# Editing a minibinder against allophanate hydrolase 2 subunit 2

The surface this binder covers is built mostly from loops, with a hydrophobic patch of proline and isoleucine bordered by charged and polar side chains. It belongs to allophanate hydrolase 2 subunit 2 from Flavobacteriaceae.

Target sequence: MEVYVGPEFENLTDAQQKKLLSIRFTISNNNSRMGYQLNENFQNNLEAIITGPVIPGTVQLTPSGKLIVLMRDCQTTGGYPRVLQLSETAINSLSQKYTGQAISFKLSK

Starting minibinder, 73 residues: SLQREHEQHVREMRRIFSRFPRRLSERQKRKVRHFVTEVKLLRRYFEGRGSPEFLRLLDESIEYGERLLEENQ

Predicted complex (target, then binder):
């Protein structure tokens, strides 16, 4: 999945940033046009943010370690760190995937 | 609409930043960096789907935020 860095990506440690871009994640049963939750927990030290704008393809990382990729019917604002953003092509590709399929994040160019 | 909500957010953030002192704290610089990153993502997302006026607002807002950061190197 092609991605750009999100606003709070810089708040991850260098090791966490590298790991986020190397781990093979799997799509959980919690997937819909609102969002796709990933199965793998991602340990981090991020804090909740004051509400900020989100768009389809925003990858949220909760302080508890949940990764959620927002999709076309998602809300317009959220309170979780926005660590990555899927490209338009990646959003479309993810929408065609189903529970248990593997994905990984690759920085654009 | 999605565009209208994001437009309101961008304008509010610019208003907030316009009240910052000339010399920014590290926390204020971080807020401006986060804003520039988020507006760049909005600009990319709304390419081909945003109004010309909104896209111009996003472009000007990126330039504004980048200037604030450059002046506070």
């Amino acid at each position: 999945m092609e991605v750009y860095v999100g606003p709070e990506f810089e708040n991850l440690t260098d090791a966490q940033q590298k790991k986020l871009l190397s781990i093979r994640f799997t799509i959980s049963n919690n997937n819909s046009r609102m969002g796709y939750q990933l199965n793998e927990n991602f340990q981090n030290n991020l804090e909740a943010i004051i509400t900020g704008p989100v768009i389809p393809g925003t990858v949220q990382l909760t302080p508890s370690g949940k990764l959620i990729v927002l999709m076309r019917d998602c809300q317009t604002t959220g309170g979780y760190p926005r660590v990555l953003q899927l490209s338009e092509t990646a959003i479309n590709s993810l929408s065609q995937k189903y529970t248990g399929q593997a994905i990984s994040f690759k920085l654009s160019k | 609409s999605l565009q209208r909500e994001h437009e309101q957010h961008v304008r509010e953030m610019r208003r907030i930043f316009s009240r910052f002192p000339r010399r920014l704290s590290e926390r204020q610089k971080r807020k401006v960096r986060h804003f520039v990153t988020e507006v760049k993502l909005l600009r990319r997302y709304f390419e081909g789907r945003g109004s010309p006026e909104f896209l111009r607002l996003l472009d000007e807002s990126i330039e504004y935020g980048e200037r604030l950061l450059e002046e506070n190197q």

The binder's first helix lies against the target's Pro53, Ile55 and Thr76, while its second runs from the target's Glu10 past Pro7 to Tyr4 and Pro56. Every structure and binding effect here is computed rather than measured. Each mutant is compared with the reference, meaning the best design so far.

## Mutant 1: His6 to Leu, Arg33 to Glu, Leu41 to Trp

The binder's His6 touches the target's Pro53 and Ile55 and hydrogen-bonds to the Val54 backbone. On the second helix, Arg33 forms a salt bridge with target Glu10, and Leu41 rests against target Tyr4 and Gln85. Introduced together, these edits are a predicted setback for binding.

Trp41 finds broad contact, including a hydrogen bond to target Gln85, but Leu6 keeps only Pro53 and Glu33 has no steady partner. The binder's His34 also trades its original hydrogen bonds for one to target Glu8. These polar losses may outweigh the gains.

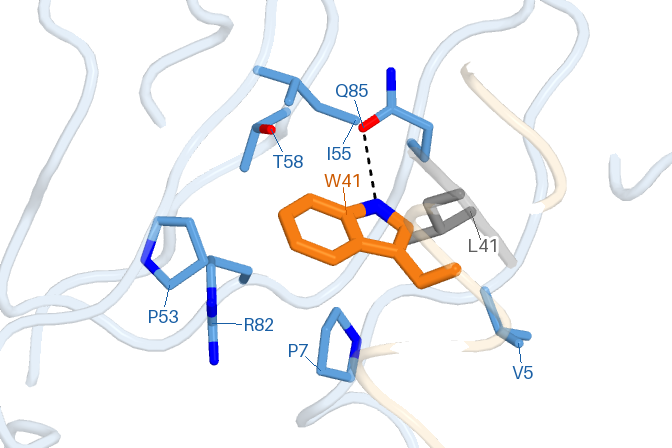
Leu41 to Trp near target Pro7, Ile55 and Gln85, with the old side chain gray, the new one orange and target residues blue. Throughout, dashed lines are the polar contacts of just the one model drawn; the description keeps to bonds found in a majority of the models.

## Mutant 2: Arg33 to Tyr

This time Arg33, the partner of target Glu10, changes alone. The predicted call: worse.

Tyrosine still leans on Glu10 but cannot form a salt bridge, which suggests that the positive charge matters.

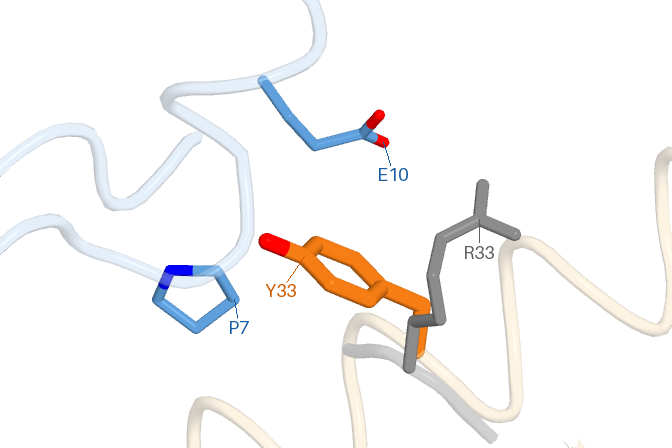
Arg33 to Tyr beside target Pro7 and Glu10.

## Mutant 3: Tyr45 to Lys

Tyr45, late in the second helix, covers the target's Ile55 and Pro56. Predicted affinity for the lysine variant drops sharply.

No reliable bound arrangement emerges. A flexible, charged side chain is probably a poor substitute for a ring on this hydrophobic patch.

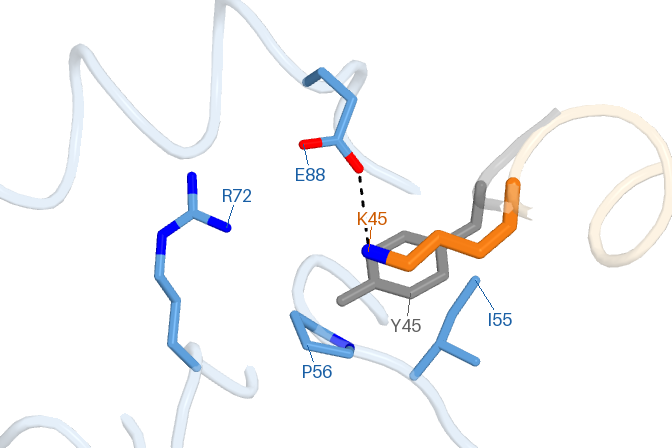
Tyr45 to Lys with target Ile55, Pro56, Arg72 and Glu88.

## Mutant 4: Leu41 to Ile, Arg44 to Glu, Tyr45 to His

The binder's Leu41 and Arg44 both touch target Tyr4, and Tyr45 covers the hydrophobic patch. With these edits, the modelled binder appears to bind much less tightly.

His45 stays on the patch, but Ile41 now meets target Ile55 and Gln85, and Glu44 makes no lasting contact. Letting go of Tyr4 may contribute, as may the smaller, more polar ring.

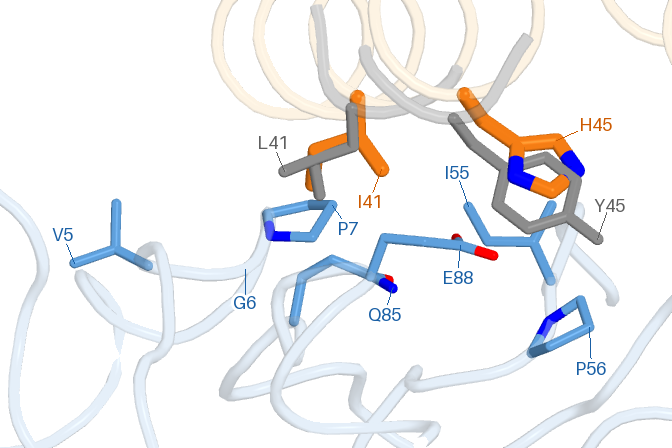
Leu41 to Ile and Tyr45 to His near target Ile55, Pro56 and Gln85.

## Mutant 5: His9 to Ile, Arg44 to Lys, Tyr45 to Glu

His9, on the first helix, touches target Pro53, while Arg44 meets target Tyr4 and Tyr45 meets Ile55 and Pro56. Together, the edits are a large setback for predicted binding.

The binder cannot be placed with confidence. Putting a charge at position 45 is a plausible cause, though the other edits may share the blame.

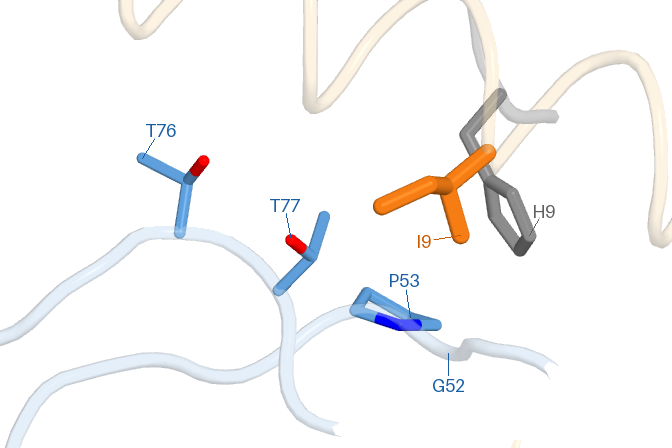
His9 to Ile near target Gly52, Pro53 and Thr76.

## Mutant 6: Arg44 to Gln

The binder's Arg44 lies against the ring of target Tyr4. The computed call for glutamine: much worse.

Gln44 still touches Tyr4, while the binder's Leu42 loses target Ile55. Arginine's flat, positive tip may suit an aromatic ring, but the contacts alone don't explain so large a drop.

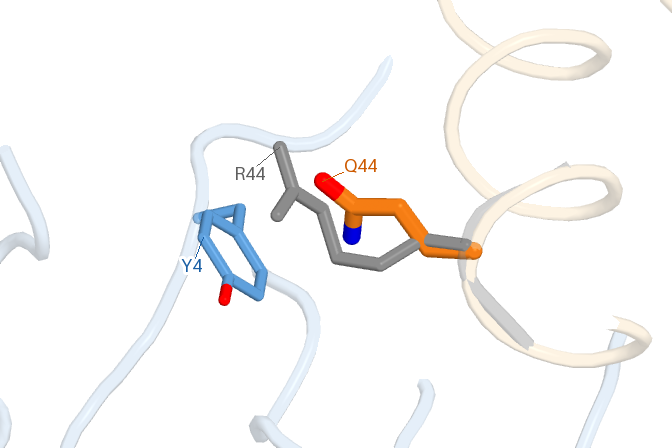
Arg44 to Gln beside target Tyr4.

## Mutant 7: Tyr45 to Ile

This edit swaps the ring over target Ile55 and Pro56 for a branched hydrophobic side chain. Predicted affinity falls steeply.

The variant has no convincing bound structure. Hydrophobicity alone seems insufficient here, and a ring's reach and flat face probably count too.

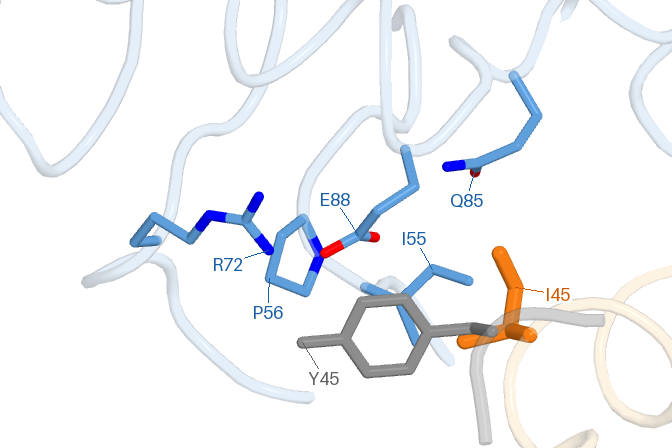
Tyr45 to Ile near target Ile55, Pro56 and Gln85.

## Mutant 8: His34 to Asn, Glu38 to Gln, Tyr45 to Trp

Along the second helix, His34 hydrogen-bonds to the target's Pro7 backbone, Glu10 and Asn11. Glu38 touches target Pro53 and pairs with Arg82, and Tyr45 covers the patch. With these edits, the modelled binder appears to bind far more tightly, and it becomes the reference.

Trp45 keeps target Ile55 and Pro56 and also reaches Ile91. Asn34 retains the bonds to Pro7 and Asn11, while Gln38 rests on Pro7 and Arg82 without a salt bridge. Elsewhere, the binder's Met13, Arg27 and Arg30 pick up the target's Ile50, Glu47 and Asn11, respectively. The larger ring plausibly buries more hydrophobic surface, but no single edit can be credited.

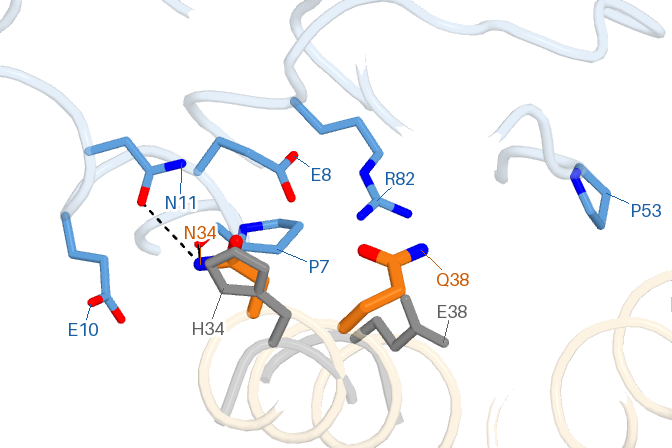
His34 to Asn and Glu38 to Gln among target Pro7, Glu10, Asn11 and Arg82.

## Mutant 9: Arg27 to Gln, Thr37 to Glu, Leu41 to Tyr

In the new reference, Arg27 forms a salt bridge with target Glu47, Thr37 touches target Pro7, and Leu41 meets Tyr4 and Gln85. Introducing all three edits is a major predicted setback.

No trustworthy placement results. The lost positive charge, a new acid beside Pro7 and crowding at position 41 are all possible causes.

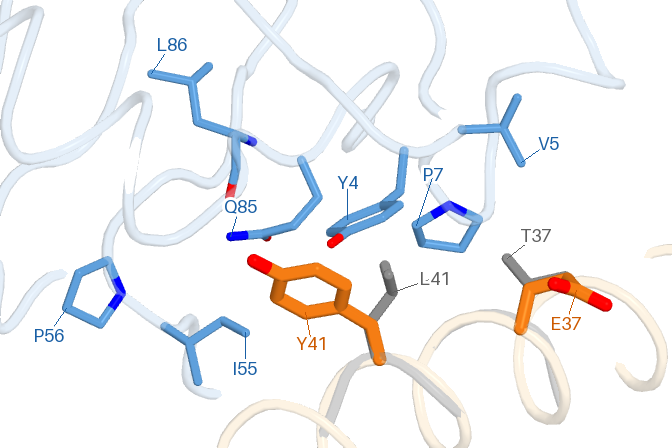
Leu41 to Tyr and Thr37 to Glu, overlaid on the reference's pose, near target Tyr4, Pro7 and Gln85.

## Mutant 10: Arg33 to Met, Leu41 to Ile, Arg44 to Phe

The binder's Arg33 pairs with target Glu10, while Leu41 and Arg44 share target Tyr4. The predicted call: far worse.

Met33 touches Glu10 without a salt bridge, Ile41 keeps only target Gln85, and Phe44 merely grazes Tyr4. The binder's Asn34 also loses its bond to target Asn11. As in mutant 4, a looser hold on Tyr4 may be part of the cost.

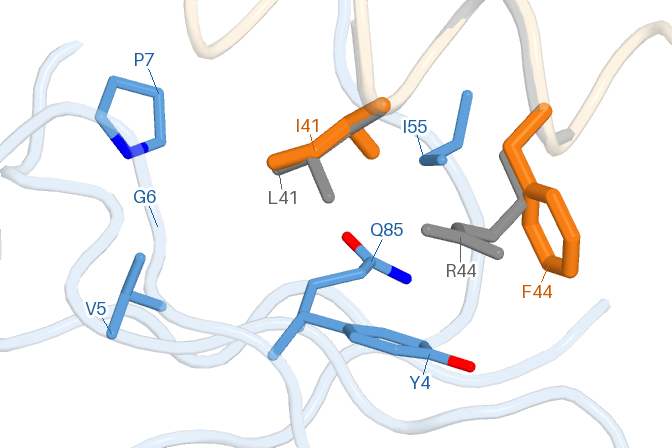
Leu41 to Ile and Arg44 to Phe near target Tyr4 and Gln85.

## Mutant 11: His6 to Phe

The binder's His6 sits on target Pro53, Val54 and Ile55, with a hydrogen bond to the Val54 backbone. Predicted affinity for the phenylalanine variant goes up, and the edit joins the reference.

Phe6 touches the same residues without the hydrogen bond. The binder's Leu41 gains target Pro7, while His9 and Leu42 lose target Gly52 and Ile55. A nonpolar ring probably suits this hydrophobic stretch well enough to repay those losses. Leucine, tried alongside other edits in mutant 1, covered less of it.

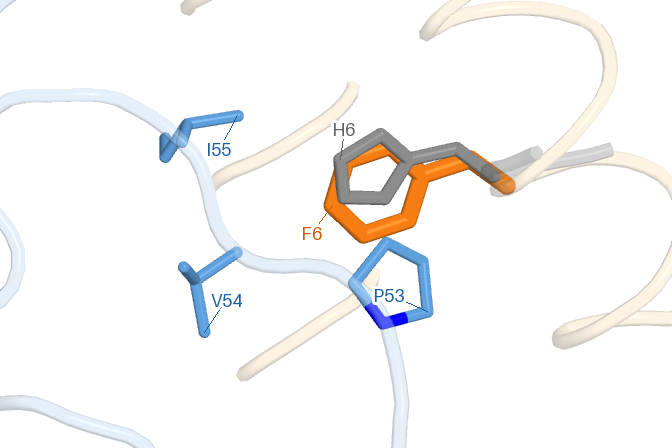
His6 to Phe against target Pro53, Val54 and Ile55.

## Mutant 12: Trp45 to Val

The binder's Trp45 spans target Ile55, Pro56 and Ile91. With valine there, the binder is expected to hold the target less tightly.

Val45 only brushes Ile55 and is apparently too short to cover the patch.

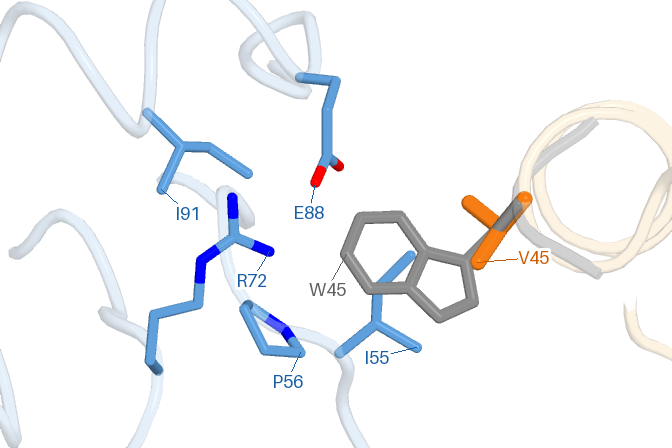
Trp45 to Val near target Ile55, Pro56 and Ile91.

## Mutant 13: Leu2 to Asn, Thr37 to Ile, Leu41 to Phe

The binder's Leu2 skims target Pro53 through Ile55, Thr37 touches target Pro7, and Leu41 contacts Tyr4, Pro7 and Gln85. This combination is a large setback for computed binding.

Asn2, Phe6 and His9 all gain contact with target Thr76. Ile37 keeps Pro7 but Phe41 loses it, and the binder's Asn34 gives up its hydrogen bonds. Added bulk may be nudging the second helix out of place.

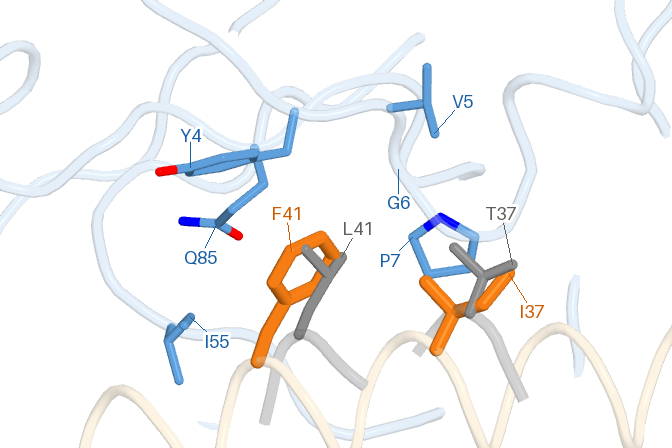
Leu41 to Phe and Thr37 to Ile near target Tyr4, Pro7 and Gln85.

## Mutant 14: Arg30 to Phe

Arg30, on the second helix, rests against target Asn11. The predicted call: essentially no difference, so the reference keeps its arginine.

Phe30 touches target Asn11 and Glu10, and the binder's Asn34 adds target Glu8. Arg30 has no salt bridge with the target to lose, which may explain the tolerance.

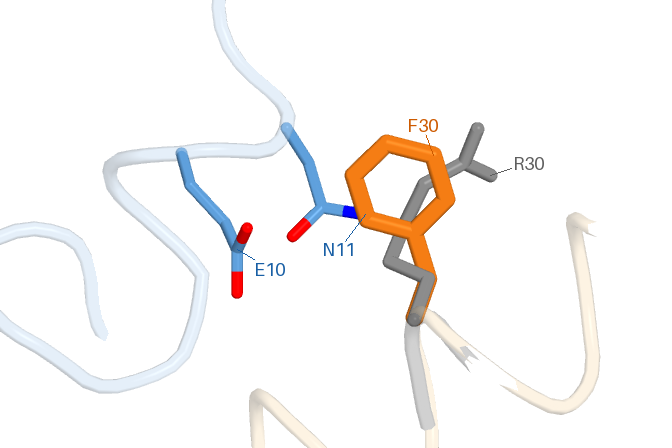
Arg30 to Phe beside target Glu10 and Asn11.

## Mutant 15: Leu41 to Met

The binder's Leu41, set among target Tyr4, Pro7 and Gln85, now changes alone. Predicted affinity goes down.

Met41 exchanges Tyr4 for target Ile55, and the first helix shifts some contacts from target Ile50, Pro53 and Val54 to Thr76. Leucine's compact, branched shape probably seats the binder better.

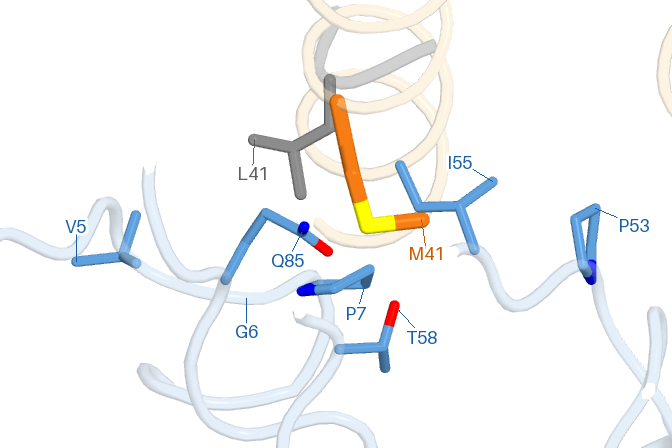
Leu41 to Met near target Pro7, Ile55 and Gln85.

## Mutant 16: Met13 to Gln, Leu41 to Arg, Arg49 to Val

The binder's Met13 touches target Ile50, Leu41 meets Tyr4, Pro7 and Gln85, and the loop residue Arg49 pairs with target Glu88. With these edits, the binder is predicted to bind far less tightly.

Its position on the target is uncertain. A buried charge at position 41 could be responsible, as could losing the hydrophobic contact or the salt bridge.

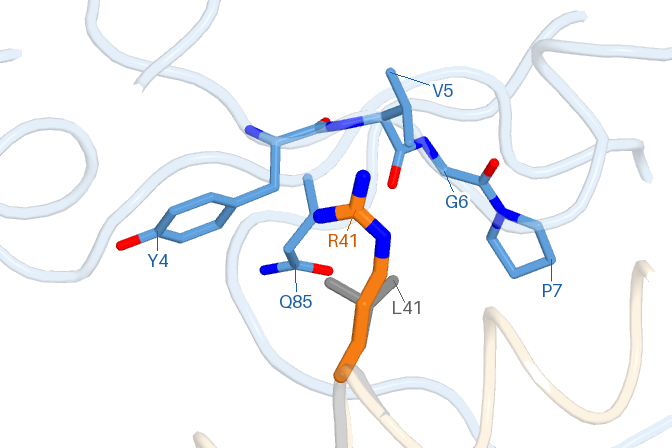
Leu41 to Arg, overlaid on the reference's pose, near target Tyr4, Pro7 and Gln85.

## What this target wants

The best design is mutant 11, predicted to bind far better than the start. It carries His6 to Phe, His34 to Asn, Glu38 to Gln and Tyr45 to Trp.

Final sequence: SLQREFEQHVREMRRIFSRFPRRLSERQKRKVRNFVTQVKLLRRWFEGRGSPEFLRLLDESIEYGERLLEENQ

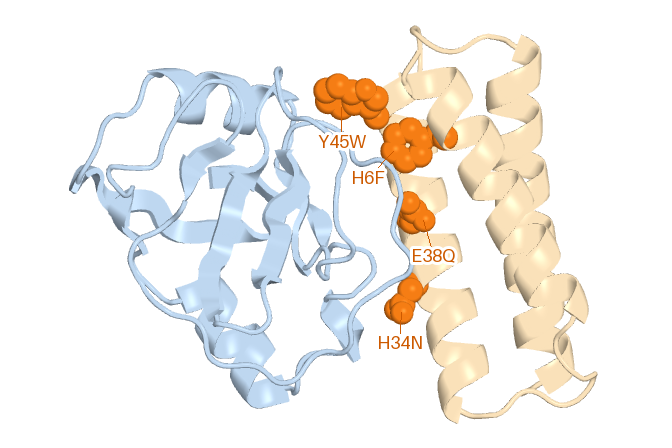
The final complex, with the target pale blue, the binder pale orange and side chains that differ from the start as orange spheres.

The predictions favor large aromatic side chains on the hydrophobic patch: Phe6 over target Pro53 through Ile55, and Trp45 over target Ile55, Pro56 and Ile91. Trp45 arrives with the neutral amides Asn34 and Gln38 beside target Pro7, so their separate contributions are unknown.

They also favor keeping Leu41 and Arg44 against target Tyr4, and a positive charge at binder position 33 for target Glu10. The binder's Arg27 and Arg49 add salt bridges, though neither is tested alone, and position 30 accepts either arginine or phenylalanine.

The edits to avoid are smaller or charged residues at binder position 45, removal of the arginines at 33 and 44, and replacement of Leu41. Every mutant that changes this leucine is predicted to bind worse, although only methionine is tried on its own.